Biochemist: How does a small helical protein cover a patch of aromatic and aliphatic side chains while also satisfying the charges around it? That is the problem at this site on a type I restriction modification DNA specificity domain-containing protein from Mitsuokella sp. AF21-1AC.

The target is: MFPTKEEKVPKIRLKGFTGDWTQEKLINICDYVDYRGKTPSKTTSGIFLVTAKNIKDGYIDYKASQEYISEKDYDKVMHRGMPKIGDVLITTEAPCGNVAQVNKENVALAQRIIKYRGHDHVMDNTYLKYYFLSPEFQNILYAKSSGGTVQGIKGSILHQQEVRFPRYEEQKKIGQYFDRLDTQTSHT

The starting 63-residue minibinder is: MDYIEFVMKRIRKKVKNIGKDYKFIVYILPKILKKKSKEEVEKLMDEVLGEFIDDLKVVEEEE

The predicted pose of the binder on its target:
Amino acid sequence: MFPTKEEKVPKIRLKGFTGDWTQEKLINICDYVDYRGKTPSKTTSGIFLVTAKNIKDGYIDYKASQEYISEKDYDKVMHRGMPKIGDVLITTEAPCGNVAQVNKENVALAQRIIKYRGHDHVMDNTYLKYYFLSPEFQNILYAKSSGGTVQGIKGSILHQQEVRFPRYEEQKKIGQYFDRLDTQTSHT
Amino acid sequence: MDYIEFVMKRIRKKVKNIGKDYKFIVYILPKILKKKSKEEVEKLMDEVLGEFIDDLKVVEEEE
């Protein structure tokens, strides 16, 4: 009993959704901001500065590093783009490939973090986060990092990577199921 | 057999014919479940994984 040359074997999918998945480069379906540049002046209090140390396996650990910038410096430090709740963060080196989602307003983002925001009704941010966390995508990051500079991936390479995705409403439902399973990212 | 492996074996059996594009979704589950206690996984199996599996349907009606 061989599979048919077309996928005639019944497929299992979420109810109410049909149609082929799309494959597109990140640059075509997201806005992104690379925060590489001059290290901001740090203060003992003020706006929380999310560093690569804070980016864990799908969530931000605010206790892993407690660094700040002054409120007066916020606009200058974040001039390339302000984080919004829901934005997807990925580390580029030290470590490479850690992923989280912004869950607080008025945070700053440090170097070695790239922020992705899916285009409206094209790419759901929570779906994108779980796609980045997937073994398939992580293996791609690992392969690209070992071929580049020591233990890192360049942003120019990262945003050329492709994502496979269904229609927006299906993305949202997939992301909602994973968020409910992964309470740490949903509730922190 | 460790508990997460046991859970994943049952899930894979239920979604044996999941479409190729959907497979990454099943492959992420061990990363999520490994972060949780056995008690948390048992609760999630009943509440969320059960709902997810029940929301899956055969695209074509072949049994």

Structural biologist: The binder meets the target mainly through its second and third helices. Every structure and binding effect here comes from computation, not measurement.

Biochemist: What does p.Ile28Val/p.Val59Met/p.Glu62Arg do to the binder?

Structural biologist: It is predicted to bind far worse. Ile28, in helix 2, originally rests against the target's Tyr130, Leu133 and Phe178, while Val59 pairs backbones with target Lys11. The candidate has no reliable placement, so I can't apportion blame.

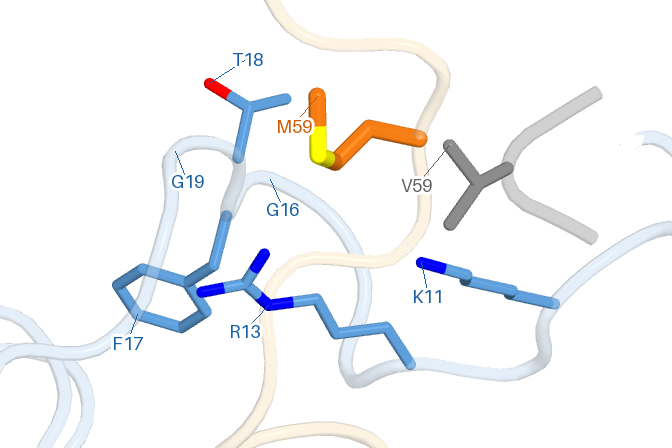
The p.Val59Met edit laid onto the earlier pose near target Lys11 and Arg13, with old side chains gray, new ones orange and target residues blue. The close-ups each come from a single predicted structure, whose polar contacts are dashed; the description keeps to bonds found in a majority of the models.

Biochemist: And p.Ile28Val/p.Leu56Val/p.Glu60Phe?

Structural biologist: This candidate underperforms badly in silico, with no dependable pose. Two contacting side chains shrink, including Leu56, which lay against the target's Ile12, Arg13 and Leu14. Lost packing is a possible cause.

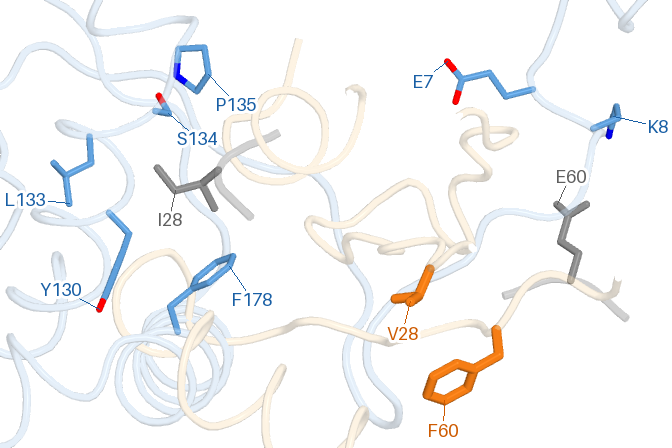
The p.Ile28Val/p.Glu60Phe edits laid onto the earlier pose, with target Lys8, Tyr130, Leu133 and Phe178.

Biochemist: What about p.Phe24Leu/p.Leu29Phe/p.Lys35Tyr?

Structural biologist: That is predicted to weaken binding greatly, and the binder's position becomes uncertain. It removes a ring lying among the target's Trp21, Tyr127 and Tyr131, adds bulk beside target Phe178, and gives up the charge pairing with target Asp182. Any of these could matter.

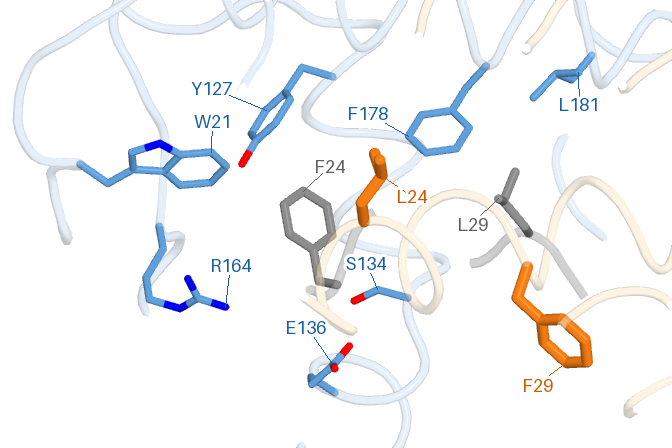
The p.Phe24Leu/p.Leu29Phe edits laid onto the earlier pose, with target Trp21, Tyr127 and Phe178.

Biochemist: How does p.Tyr27Gly/p.Val59Met/p.Glu62Arg fare?

Structural biologist: It is predicted to bind better and becomes the best design so far. Gly27 only grazes the target's Pro135, which tyrosine covered. Met59 keeps the backbone bond to target Lys11, and its longer side chain also reaches Arg13. Arg62 finds no steady partner. Elsewhere, binder Lys34 gains a salt bridge to target Asp57. The edits at 59 and 62 also appear in the first candidate, so their company evidently matters.

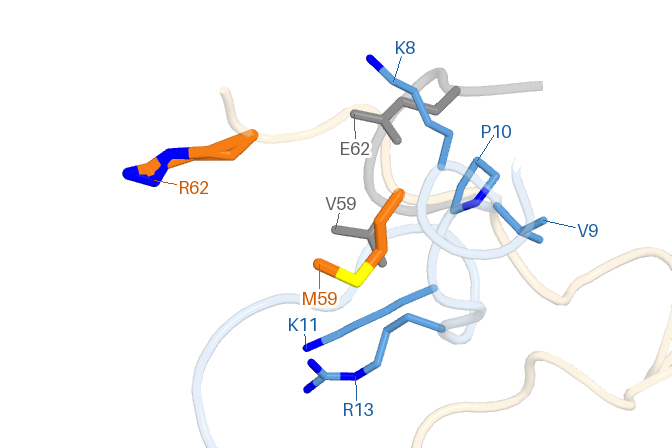
The p.Val59Met/p.Glu62Arg edits, with target Pro10, Lys11 and Arg13.

Biochemist: On that background, what does p.Ile28Val/p.Glu60Phe give?

Structural biologist: It is predicted to impair binding. Val28 touches the same target residues as isoleucine, now Tyr130, Ser134 and Phe178, and Phe60 just brushes target Lys15. Binder Tyr22 loses its hydrogen bonds to target Arg13 and Leu14, so the cost may lie away from the edits.

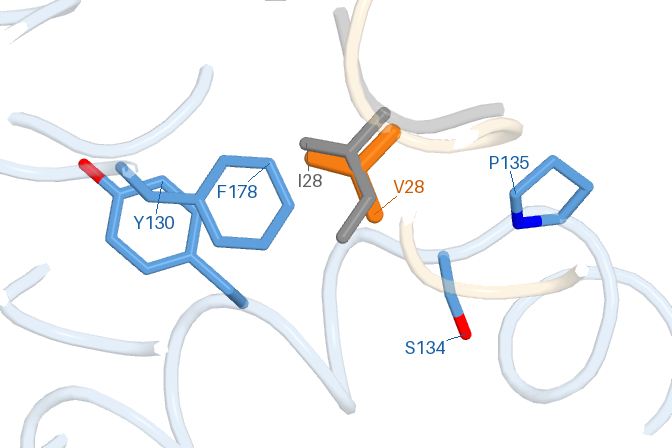
The p.Ile28Val edit, with target Tyr130, Ser134 and Phe178.

Biochemist: And p.Phe6Glu/p.Glu60Phe/p.Glu61His?

Structural biologist: This outperforms the best design so far in silico and replaces it. None of the three positions holds a steady target contact before or after. The pose shifts, with binder Lys35 forming a salt bridge to target Asp57 and binder Glu51 settling against target Tyr177. Any benefit seems indirect.

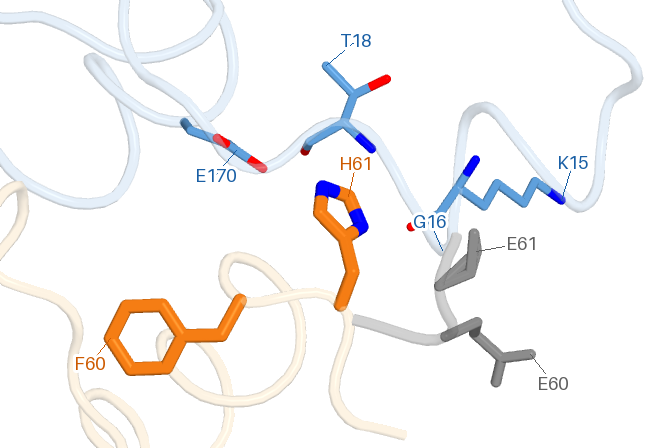
The p.Glu60Phe/p.Glu61His edits, with the old binder laid onto the new pose near target Lys15 and Glu170.

Biochemist: What happens with p.Tyr22Pro/p.Ile32Phe/p.Lys36Asn?

Structural biologist: The candidate is predicted to bind much worse, and no trustworthy complex emerges. Previously, Tyr22 hydrogen-bonded to the target's Trp21, Lys36 bonded to the backbone of target Leu181, and Ile32 fitted against target Phe178, Leu181 and Asp182. A rigid ring might crowd that spot, but that is a guess.

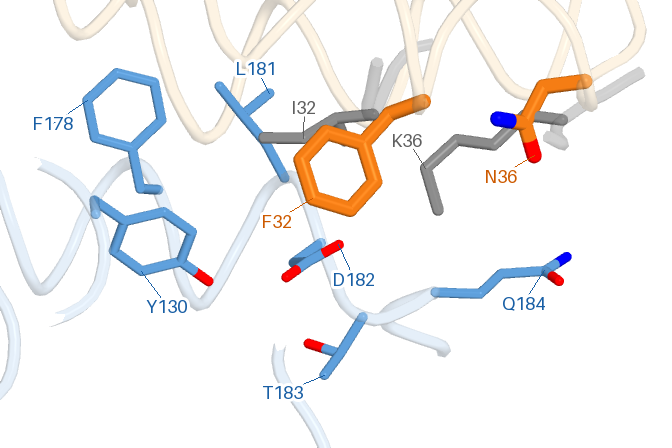
The p.Ile32Phe/p.Lys36Asn edits laid onto the earlier pose, with target Phe178, Leu181 and Asp182.

Biochemist: What about p.Ile28Val/p.Glu42Asp?

Structural biologist: The pair is predicted to improve binding, and both edits are carried forward. Val28 retains the target's Tyr130, Ser134 and Phe178, while position 42 stays off the interface. The binder shifts, bringing its Ile32 against target Tyr130 and its Lys31 against target Leu133, though Lys31 loses a hydrogen bond there. Given the earlier valine candidates, the smaller side chain looks acceptable in some settings rather than inherently better.

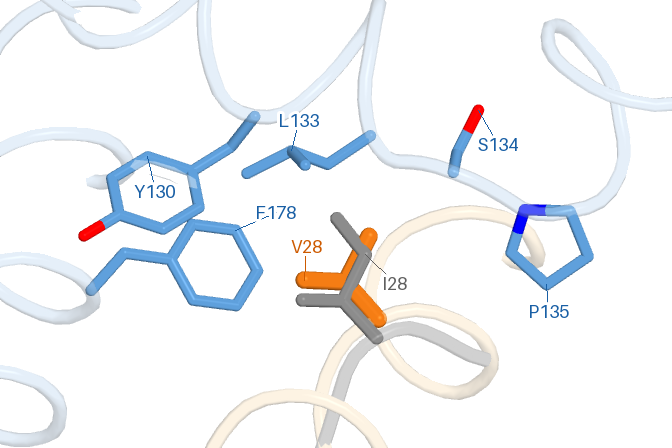
The p.Ile28Val edit, with target Tyr130, Leu133, Ser134 and Phe178.

Biochemist: And p.Ile25Thr/p.Lys31Arg/p.Arg62Lys?

Structural biologist: It underperforms by a wide margin in silico. Arg31 gains a salt bridge to the target's Asp57, and Lys62 loses a marginal contact with target Gly19. Thr25 still meets target Ile174 and Phe178, but brings a hydroxyl to nonpolar neighbors. The pose moves, and binder Phe24 leaves target Trp21 and Tyr127. Poorer hydrophobic packing plausibly outweighs the new charge pair.

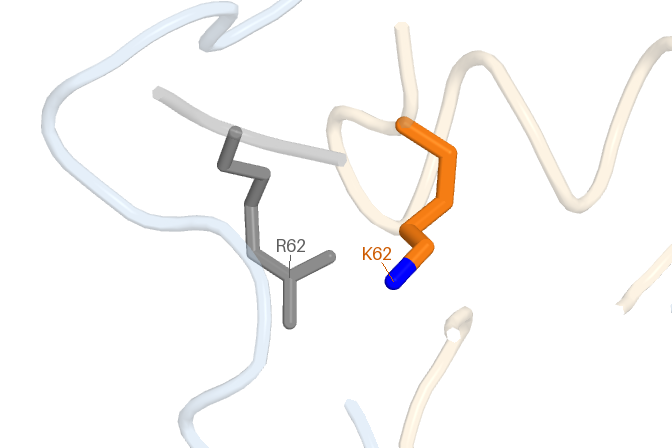
The p.Arg62Lys edit, with the old binder laid onto the new pose and no target residue close enough to draw.

Biochemist: How about p.Asp21Asn/p.Lys35Phe?

Structural biologist: Those edits are predicted to impair binding severely, leaving no convincing pose. Each neutralizes a salt bridge partner: binder Asp21 paired with target Arg164, and binder Lys35 with target Asp182. Charge pairing probably matters, though I can't separate the two.

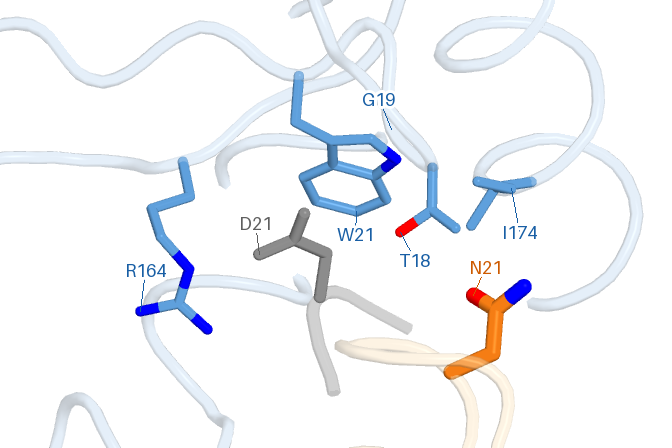
The p.Asp21Asn edit laid onto the earlier pose, with target Trp21 and Arg164.

Biochemist: What does p.Tyr22Pro/p.Phe24Trp do?

Structural biologist: It is predicted to strengthen binding, making it the best design so far. Pro22 gives up tyrosine's hydrogen bond but still leans on the target's Trp21, and proline often suits a helix's start. Phe24 touched target Trp21, Tyr127, Tyr131 and Ser134. Trp24 leaves Trp21, keeps the others, reaches Tyr130 and Phe178, and hydrogen-bonds to Tyr127. A broad indole with an NH donor seems well matched to this tyrosine-rich surface, though the edits come together. Binder Phe60 also reaches target Pro166.

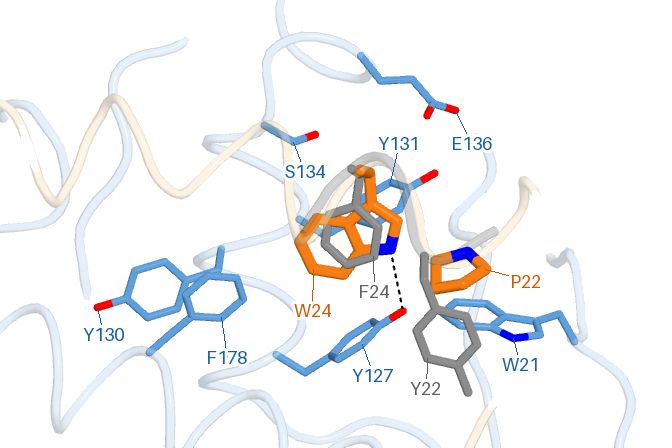
The p.Tyr22Pro/p.Phe24Trp edits, with target Trp21, Tyr127, Tyr130, Tyr131 and Phe178.

Biochemist: And p.Trp24Phe/p.Gly50Asp?

Structural biologist: That candidate is predicted to bind worse. Phe24 returns to the target's Trp21 but lets go of Tyr127, Tyr130 and Phe178, and binder Pro22 loses its contact with that tryptophan. Position 50 has no steady partner either way, which points toward the smaller ring.

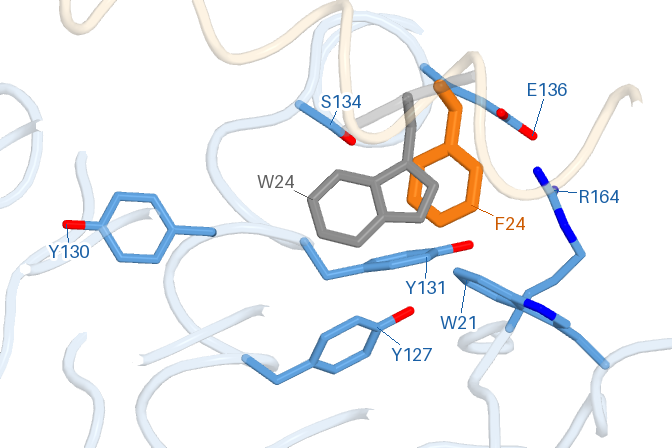
The p.Trp24Phe edit, with target Trp21, Tyr127, Tyr130 and Tyr131.

Biochemist: What of p.Glu5Asp/p.Met8Ile/p.Trp24Phe?

Structural biologist: It is predicted to weaken binding sharply. The helix 1 positions lie off the interface. Phe24 now sits by the target's Trp21, Tyr131, Glu136 and Arg164, without the bond to Tyr127, and binder Lys35 loses its salt bridge to target Asp182. The ring change may unsettle helix 2, but the other edits could contribute.

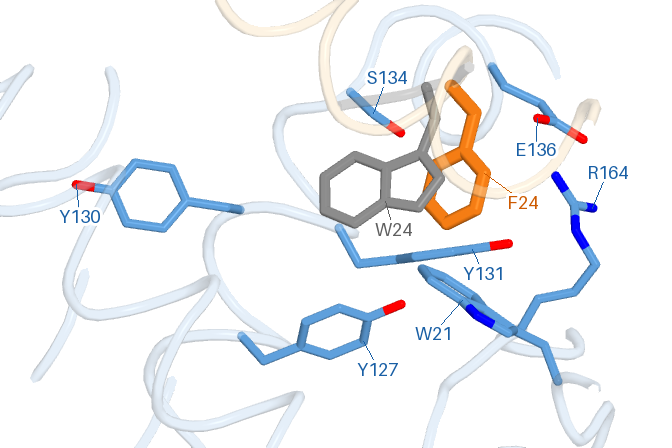
The p.Trp24Phe edit, with target Trp21, Tyr131, Glu136 and Arg164.

Biochemist: And p.Lys16Glu/p.Trp24Phe?

Structural biologist: In silico, it underperforms heavily. Loop position 16 has no lasting target contact with either charge. Phe24 meets the target's Trp21, Tyr131 and Arg164 but misses Tyr127, Tyr130 and Phe178, while binder Phe60 slips off target Pro166. The contacts don't clearly explain so large a drop.

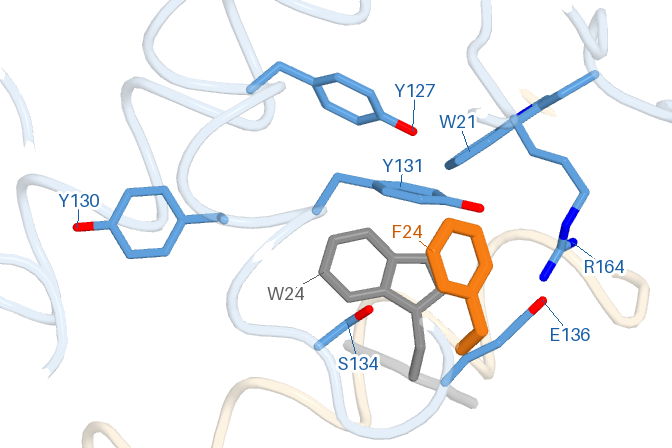
The p.Trp24Phe edit, with target Trp21, Tyr127, Tyr131 and Arg164.

Biochemist: How does p.Lys36Ser/p.Val48Ile/p.Asp55Glu fare?

Structural biologist: It is predicted to bind far worse, and the binding arrangement is unresolved. Lys36 reached the target backbone at Leu181 and Gln184, Val48 nestled against target Arg180 and Leu181, and Asp55 hydrogen-bonded to target Tyr177. Serine may be too short, and even one extra carbon might disturb either of the other fits.

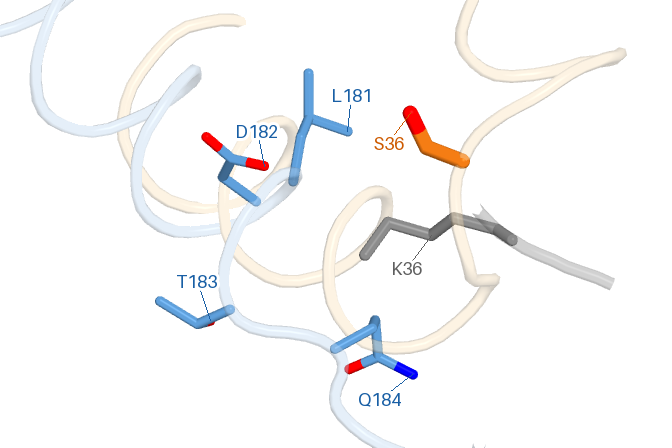
The p.Lys36Ser edit laid onto the earlier pose, with target Leu181 and Gln184.

Biochemist: What about p.Ile18Glu/p.Trp24Phe/p.Asp46Lys?

Structural biologist: These are predicted to impair binding greatly. Positions 18 and 46 make no steady target contacts. Phe24 touches the target's Tyr127 but cannot hydrogen-bond to it, and loses Tyr130 and Phe178. Binder Asp21 also loses its salt bridge to target Arg164. Every return to phenylalanine fares worse, which supports tryptophan, although each includes other edits.

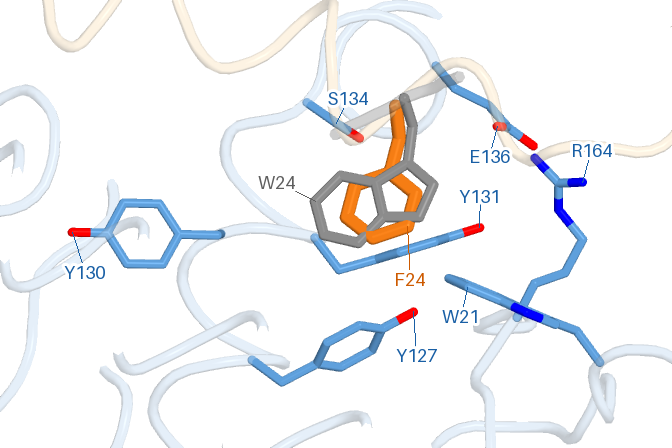
The p.Trp24Phe edit, with target Trp21, Tyr127, Tyr131 and Ser134.

Biochemist: Which design comes out best overall?

Structural biologist: The one carrying p.Phe6Glu/p.Tyr22Pro/p.Phe24Trp/p.Tyr27Gly/p.Ile28Val/p.Glu42Asp/p.Val59Met/p.Glu60Phe/p.Glu61His/p.Glu62Arg. It is predicted to bind far better than the start, with a confidently modelled interface.

Its sequence is: MDYIEEVMKRIRKKVKNIGKDPKWIVGVLPKILKKKSKEEVDKLMDEVLGEFIDDLKVMFHRE

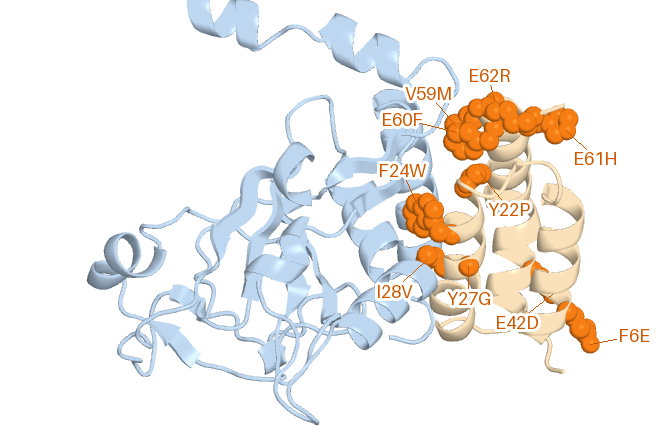
The whole final complex, with the target pale blue, the binder pale orange and side chains that differ from the start as orange spheres.

Biochemist: So what does this target want from a binder?

Structural biologist: The predictions favor tryptophan at binder position 24, spanning the target's Tyr127, Tyr130, Tyr131 and Phe178, with aliphatic side chains at 25, 28 and 32 also covering that phenylalanine. From helix 3, the binder's nonpolar Leu44, Val48, Leu49 and Phe52 gather around target Leu181, and its Phe60 ends up against target Trp21, Pro166 and Ile174.

Around that core, they favor complementary charges: binder Asp21 and Glu51 with target Arg164 and Arg180, and binder Lys31 and Lys35 with target Asp57 and Asp182. Binder Lys36 bonds to the target backbone, and binder Asp55 to target Tyr177.

They argue against a smaller side chain at 24 and, more tentatively because edits come in groups, against polarity at 25, extra bulk at 32, shortening 36 or removing the charges at 21 and 35.